Mutations in a minibinder against glycine cleavage system H protein

Target, glycine cleavage system H protein from Alphaproteobacteria: MSIVRFNDNHQWVRLDGSEAVVGITDYAQTQLGEIVHVDLPQVGKRVEQAREVAAIESVKVANELLAPLSGEVTGVNTALNDDPAKINGDPMGKGWLFKLRLADAKEFDALLDEEAYKRFVNALGTTNL

Starting binder, 63 residues: SNFFNVNYEELAEELKREAKKAGMSVEDYIAKLMEEALALPEKERKRRIRVGERVLKIVREQQ

Computed backbone of the complex, before any changes:
Amino acid sequence: MSIVRFNDNHQWVRLDGSEAVVGITDYAQTQLGEIVHVDLPQVGKRVEQAREVAAIESVKVANELLAPLSGEVTGVNTALNDDPAKINGDPMGKGWLFKLRLADAKEFDALLDEEAYKRFVNALGTTNL
Amino acid sequence: SNFFNVNYEELAEELKREAKKAGMSVEDYIAKLMEEALALPEKERKRRIRVGERVLKIVREQQ
Repeated sequence: MSIVRFNDNHQWVRLDGSEAVVGITDYAQTQLGEIVHVDLPQVGKRVEQAREVAAIESVKVANELLAPLSGEVTGVNTALNDDPAKINGDPMGKGWLFKLRLADAKEFDALLDEEAYKRFVNALGTTNL
Repeated sequence: SNFFNVNYEELAEELKREAKKAGMSVEDYIAKLMEEALALPEKERKRRIRVGERVLKIVREQQ
């Protein structure tokens, strides 16, 4: 059974045992627009929460992606190298970015659950955007 | 000032101002910056070229 949580940088994390799959939310891909390039990490890289791990470039913005959790990169979605728009079409499925073996389960427990993330996103819509 | 965490429309407006100060068209100024990026390490060079091309497209569409 997998559990999905979110952060305030609009990333989702699906945890199944010790494997965490990371991507961006539907809100994020809508805000970025058409995604045309991604820089994915190398498998085996160790990352710390909040440090740069990847990058996404769209037709209108270029953003660094920060690691949502500390761990070791165990997989990357190489299909995005040829078809980064999979992120726009299926951000929580075929648009996954990379996988981590988590170093600290407490970091995952501190992430937003789905209800808290929905409230966070709704608050953004009432103040700007 | 680097090309990370950048909105291309805002960058285009900044580059229009810089080009005016330099006495150049914004298209020529962007081409100059992309040429200068050739001296950078490969990853940064490629990103700057990609961003420059996208900003150039925006500038051309505004004409």

The site is built largely from target strands. It offers exposed backbone from S58 to E64, including the V59–K60 loop, and an acidic patch where D39 and E57 lie near H37. The binder lays a short strand and the start of helix 1 along that backbone, and turns the arginines of helix 3 toward the patch. All structures and outcomes here are predicted, not measured. Each variant is made from, and compared with, the template, meaning the best design up to that point.

1. R54E reverses the charge of a binder arginine in helix 3 that lies against target E57 and forms a salt bridge with it. The mutation is predicted to be deleterious, and the variant has no reliable bound position. A likely reason is that attraction to E57 gives way to repulsion between carboxylates.

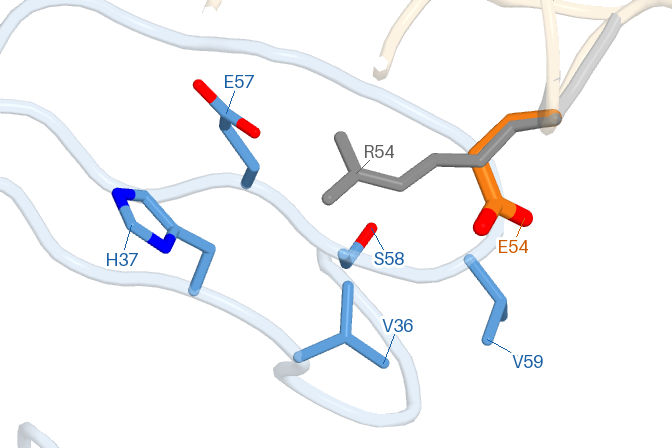
R54E laid onto the template's pose near target H37, E57 and S58, with the old side chain gray, the new one orange and target residues blue. Only one of the repeated predictions is pictured each time, with dashes for its possible hydrogen bonds; some don't hold up in repeat predictions, and the text doesn't count them.

2. Y8F/R47E changes both parts of the interface. Binder Y8, in helix 1, rests against target V59 through A62 and hydrogen bonds to the backbone of S58, K60 and V61; binder R47, in helix 3, pairs with target D39 and E57. The variant is predicted to bind more weakly, and its placement is uncertain. Either the missing hydroxyl or the new negative charge beside the acidic patch could be responsible.

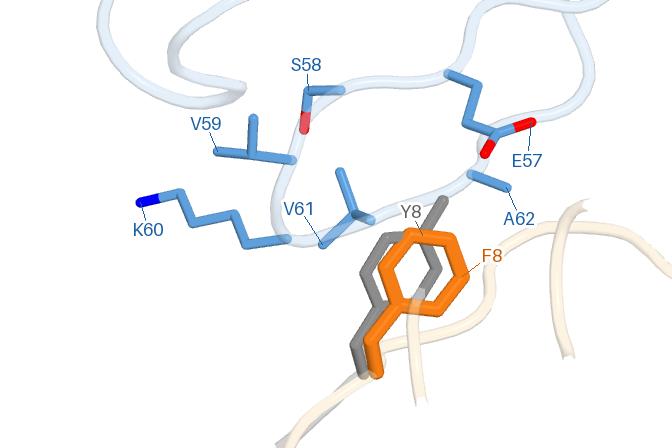
Y8F with the target stretch from E57 to A62.

3. I58E puts a charge on a binder position in helix 3 that only grazes target V59. It is predicted to be neutral and is not carried forward. The glutamate makes no lasting contact with the target, which suggests that the isoleucine's marginal contact contributes little.

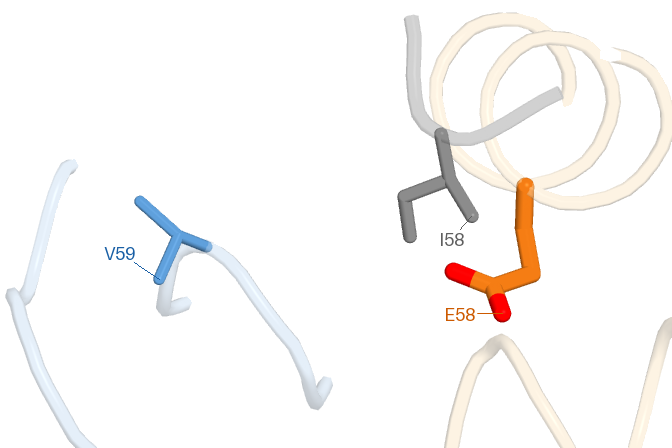
I58E beside target V59.

4. N5F replaces an asparagine in the binder's strand that hydrogen bonds to the backbone of target A62 and E64. The modelled interaction gets weaker, with no dependable pose. Phenylalanine keeps the main-chain groups, but its bulky side chain cannot make ordinary hydrogen bonds and may fit this polar strand edge poorly.

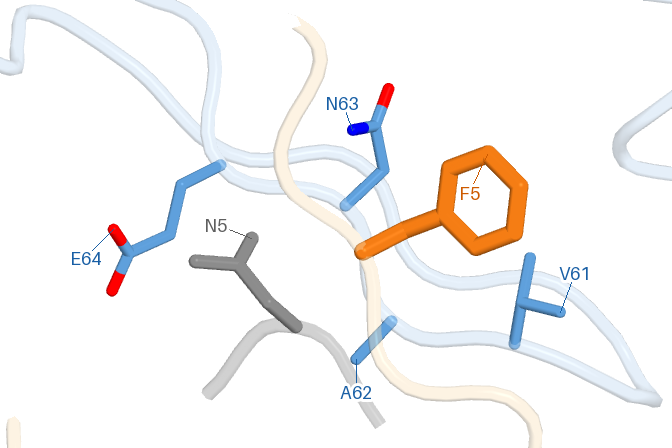
N5F with target V61, A62, N63 and E64.

5. K43N/R50K alters the binder's helix 3, where K43 just brushes target D39. Binder R50 is more engaged: it leans on and hydrogen bonds to target H37, and forms salt bridges with D39 and E57. The variant is inferior by the score and cannot be placed with confidence. The richer contacts of R50 make it the likelier cause, though this pair alone cannot show that.

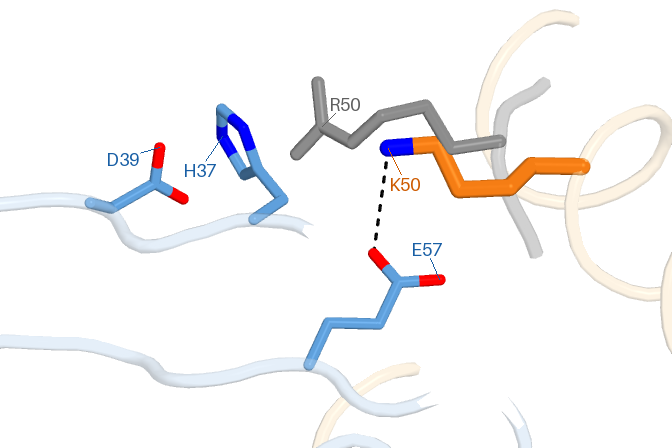
R50K with target H37, D39 and E57.

6. Y8V puts a small branched side chain in place of the binder tyrosine that covers target V59 through A62. The variant is predicted to bind more weakly, and no clear bound arrangement emerges. Valine probably lacks the reach to cover the loop, and it has no hydroxyl to offer the target backbone.

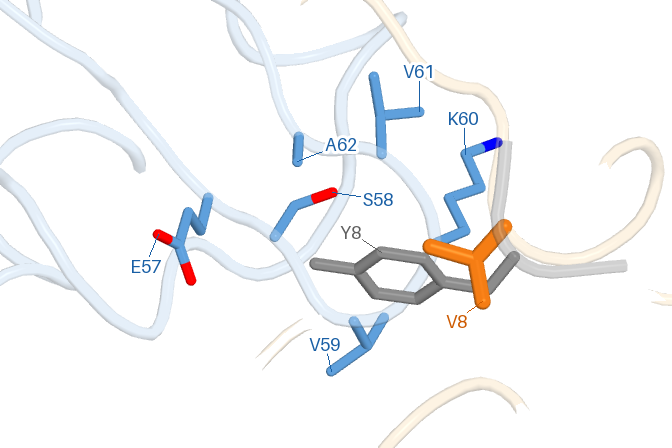
Y8V alongside target residues E57 to A62.

7. R50K, now alone, exchanges the binder arginine that links target H37, D39 and E57 for another positive residue. It is predicted to be deleterious, leaving the pose unresolved. Charge alone therefore seems insufficient. Arginine's flat guanidinium group can lie against a ring and donate hydrogen bonds across a wider span than lysine's compact amine.

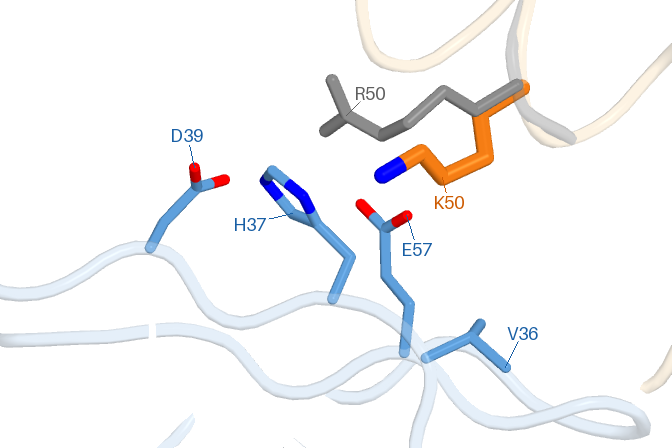
R50K laid onto the template's pose, with target V36, H37, D39 and E57.

8. Y8E/R50N replaces both the binder tyrosine on the target's V59–K60 loop and the arginine that meets target H37, D39 and E57. The modelled interaction gets weaker, and the new contacts cannot be assigned. Losing the ring, losing the long positive side chain and adding an acid near an acidic surface may all contribute.

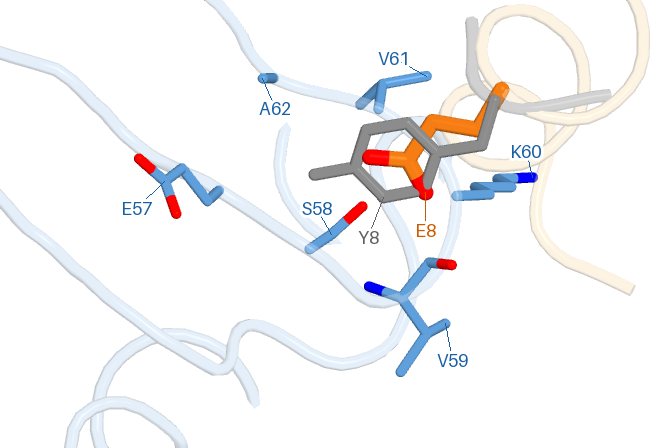
Y8E laid onto the template's pose, with target E57 through A62.

9. Y8D substitutes a short acid for the binder tyrosine that hydrogen bonds to the backbone of target S58 and V61. This variant is inferior by the score and has no trustworthy pose. Aspartate offers little packing surface and its charged side chain cannot donate to backbone carbonyls, so it probably fills neither of tyrosine's roles.

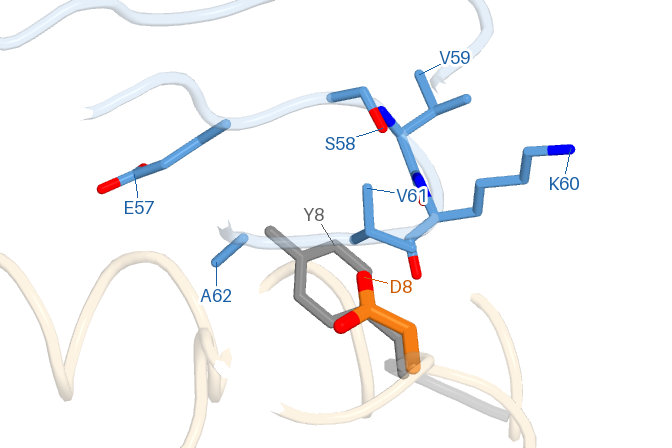
Y8D superimposed on the template's pose beside target E57 through A62.

10. R50T shortens and neutralizes the binder side chain that reaches target H37, D39 and E57. The variant is predicted to bind more weakly, with its position on the target in doubt. Threonine presumably cannot span the patch; together with R50K, this points to a need for arginine's shape as well as its charge.

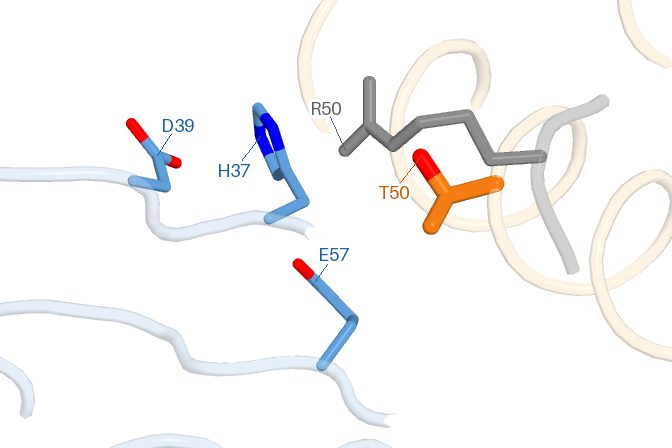
R50T facing target H37, D39 and E57.

11. R54K keeps a positive charge at the binder position that lies against and pairs with target E57. The mutation is predicted to be deleterious, and the complex is poorly defined. Since lysine and glutamate both fall short here, the guanidinium's geometry against the carboxylate probably matters. The starting design remains the template.

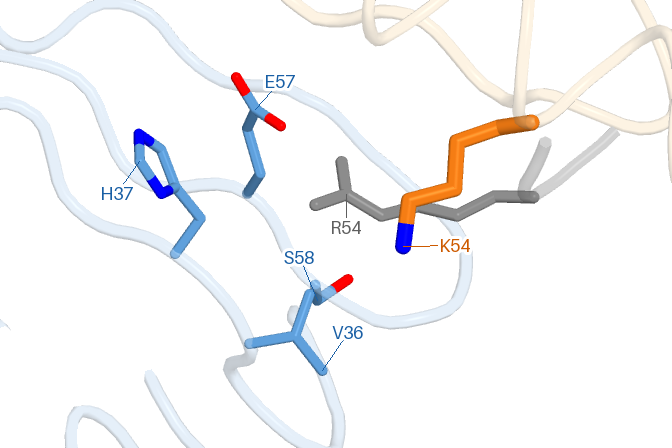
R54K with target V36, H37, E57 and S58.

12. V51I adds a carbon to a binder side chain in helix 3 that scarcely reaches target A62. The variant is predicted to bind more tightly and becomes the template. I51 now sits against A62, while the main-chain hydrogen bond between binder N5 and target A62 is lost. Better filling of a small hydrophobic gap appears to outweigh that loss.

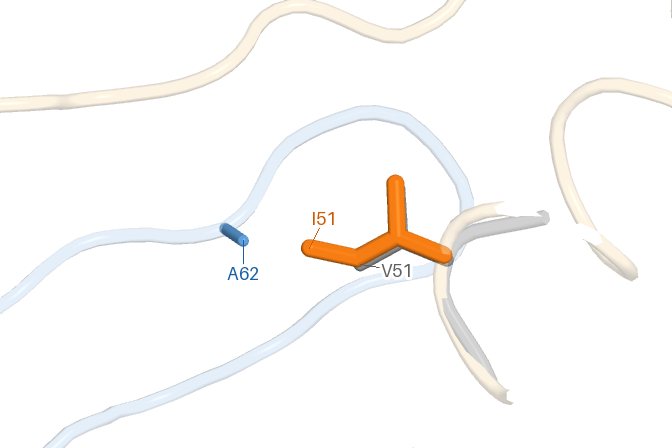
V51I next to target A62.

13. Y8L/R47L puts leucine in place of binder Y8, which lies on the target loop, and binder R47, which in this template only skims target E57 and A62. The modelled interaction gets much weaker, and no reliable pose remains. The earlier single mutations of Y8 suggest that losing its ring and hydroxyl is costly, but the share due to R47L is unknown.

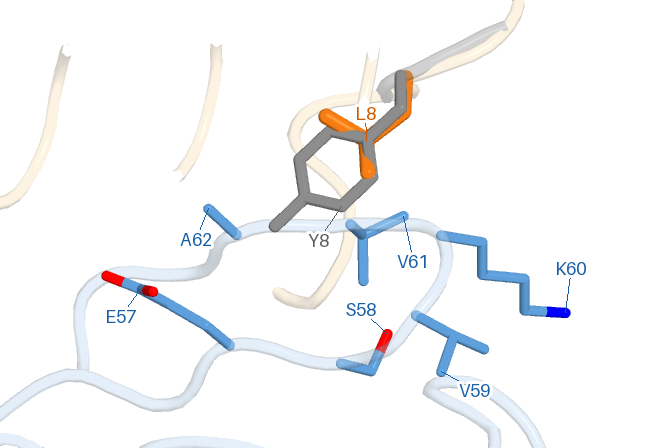
Y8L laid onto the template's pose near target E57 through A62.

14. N7L/Y8L changes neighbors where the binder's strand meets helix 1: N7 rests on target V61, and Y8 spans target S58 through A62. The variant is far inferior by the score, and its binding mode is unclear. Plain hydrophobic bulk seems a poor match for a surface that also presents backbone polar groups, although neither mutation is isolated.

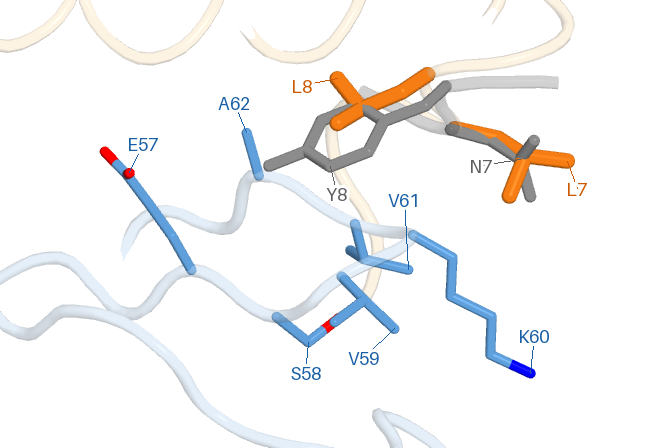
N7L/Y8L with target residues E57 to A62.

15. F4R replaces a phenylalanine in the loop before the binder's strand, in light contact with target A62 and E64 in this template. The mutation is predicted to be beneficial and joins V51I in the template. R4 makes a main-chain hydrogen bond with target E64, and binder R47 regains its salt bridge to target E57. The gain may come from extended strand pairing, helped by a positive charge near an acidic residue.

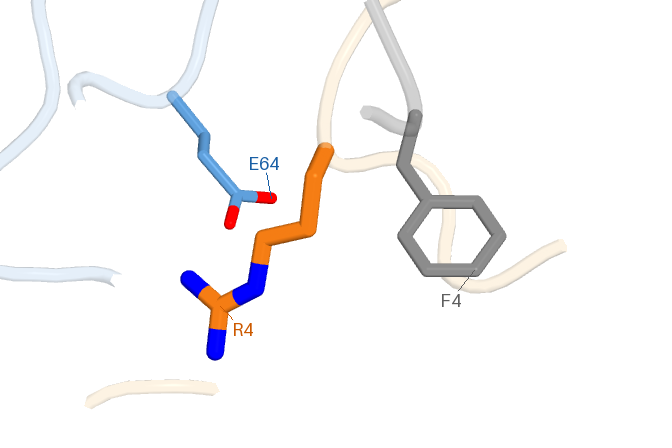
F4R beside target E64.

16. R60E reverses a charge near the end of the binder's helix 3, at a position with no persistent target contact. It is predicted to be neutral, so the template keeps R60. The glutamate likewise does not engage the target. A salt bridge appears elsewhere, between binder R4 and target E64, without a clear benefit. Charge seems to matter little this far from the site.

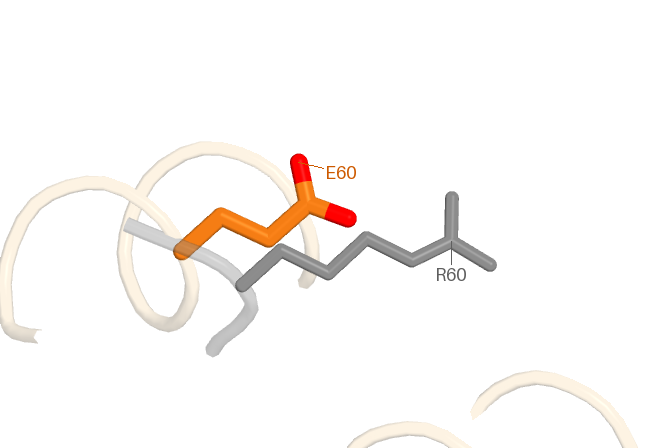
R60E, with no target residue close enough to be drawn.

17. E35R/G52L changes binder positions in helices 2 and 3, neither in regular contact with the target. The variant is superior by the score, and both mutations enter the template. The new side chains also stay off the target, so contacts do not explain the result. Leucine favors a helix more than glycine does and might steady helix 3, while E35R makes the binder more positive toward an acidic target; the two effects cannot be separated.

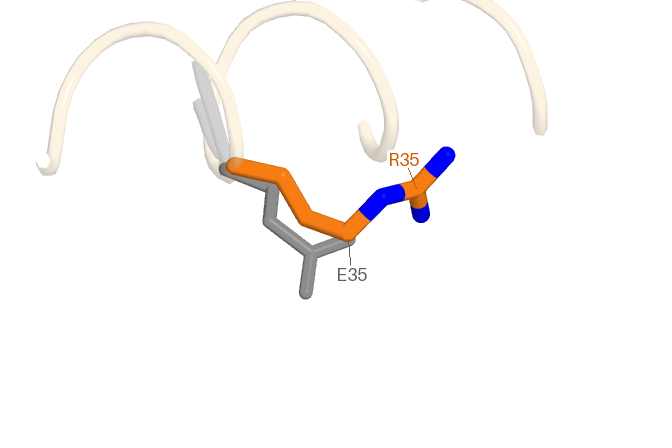
E35R, with no target residue near enough to show.

18. R47K/R50E replaces binder R47, paired with target E57, and binder R50, which engages target H37, D39 and E57. The variant is predicted to bind much more weakly, has no settled pose and is not kept. A glutamate at position 50 is probably repelled by the acidic patch, consistent with the other losses of R50, though R47K may add to the effect.

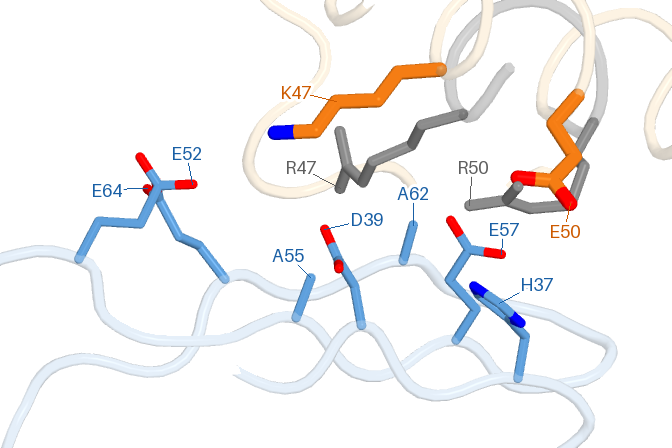
R47K/R50E with target residues including H37, D39, E57 and A62.

The best design overall is F4R/E35R/V51I/G52L. It is far superior to the start by the score, and its interface is predicted with confidence. In that model, binder R4 also lies against target E64 and forms a salt bridge with it, and binder K43 rests on target D39.

Final binder: SNFRNVNYEELAEELKREAKKAGMSVEDYIAKLMREALALPEKERKRRIRILERVLKIVREQQ

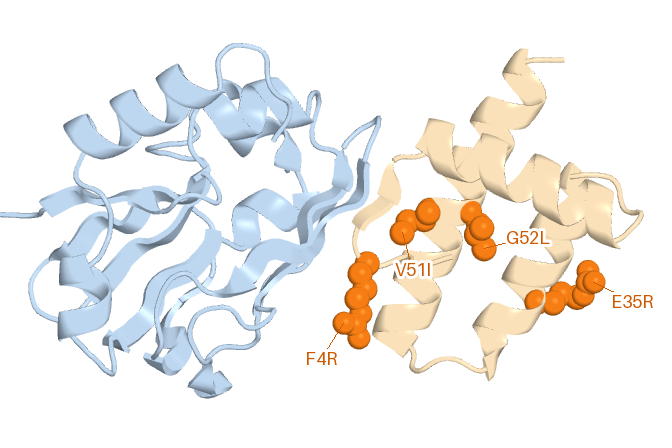
The whole final complex, with the target pale blue, the binder pale orange and the side chains that differ from the start as orange spheres.

The predictions favor a binder that holds both the target's exposed backbone and its acidic patch. Along the backbone, they favor tyrosine at binder position 8, probably because it combines a ring for packing with a hydroxyl for hydrogen bonding. The adjoining binder strand supports it: N5 bonds to the backbone of target E64, V6 pairs with A62 and N7 rests on V61. Arginine is preferred to phenylalanine at binder position 4, beside target E64.

At the patch formed by target H37, D39 and E57, the predictions favor arginine at binder positions 50 and 54, where even lysine falls short. Binder R47 also pairs with E57, but it is never changed alone, so its importance is uncertain. Isoleucine at binder position 51 suits target A62 better than valine, and E35R/G52L helps as a pair without direct contact.

The changes to avoid, by these predictions, are aliphatic or acidic residues at binder position 8, phenylalanine at position 5, and replacement of R50 or R54. The peripheral binder positions 58 and 60 each tolerate glutamate, with no predicted gain.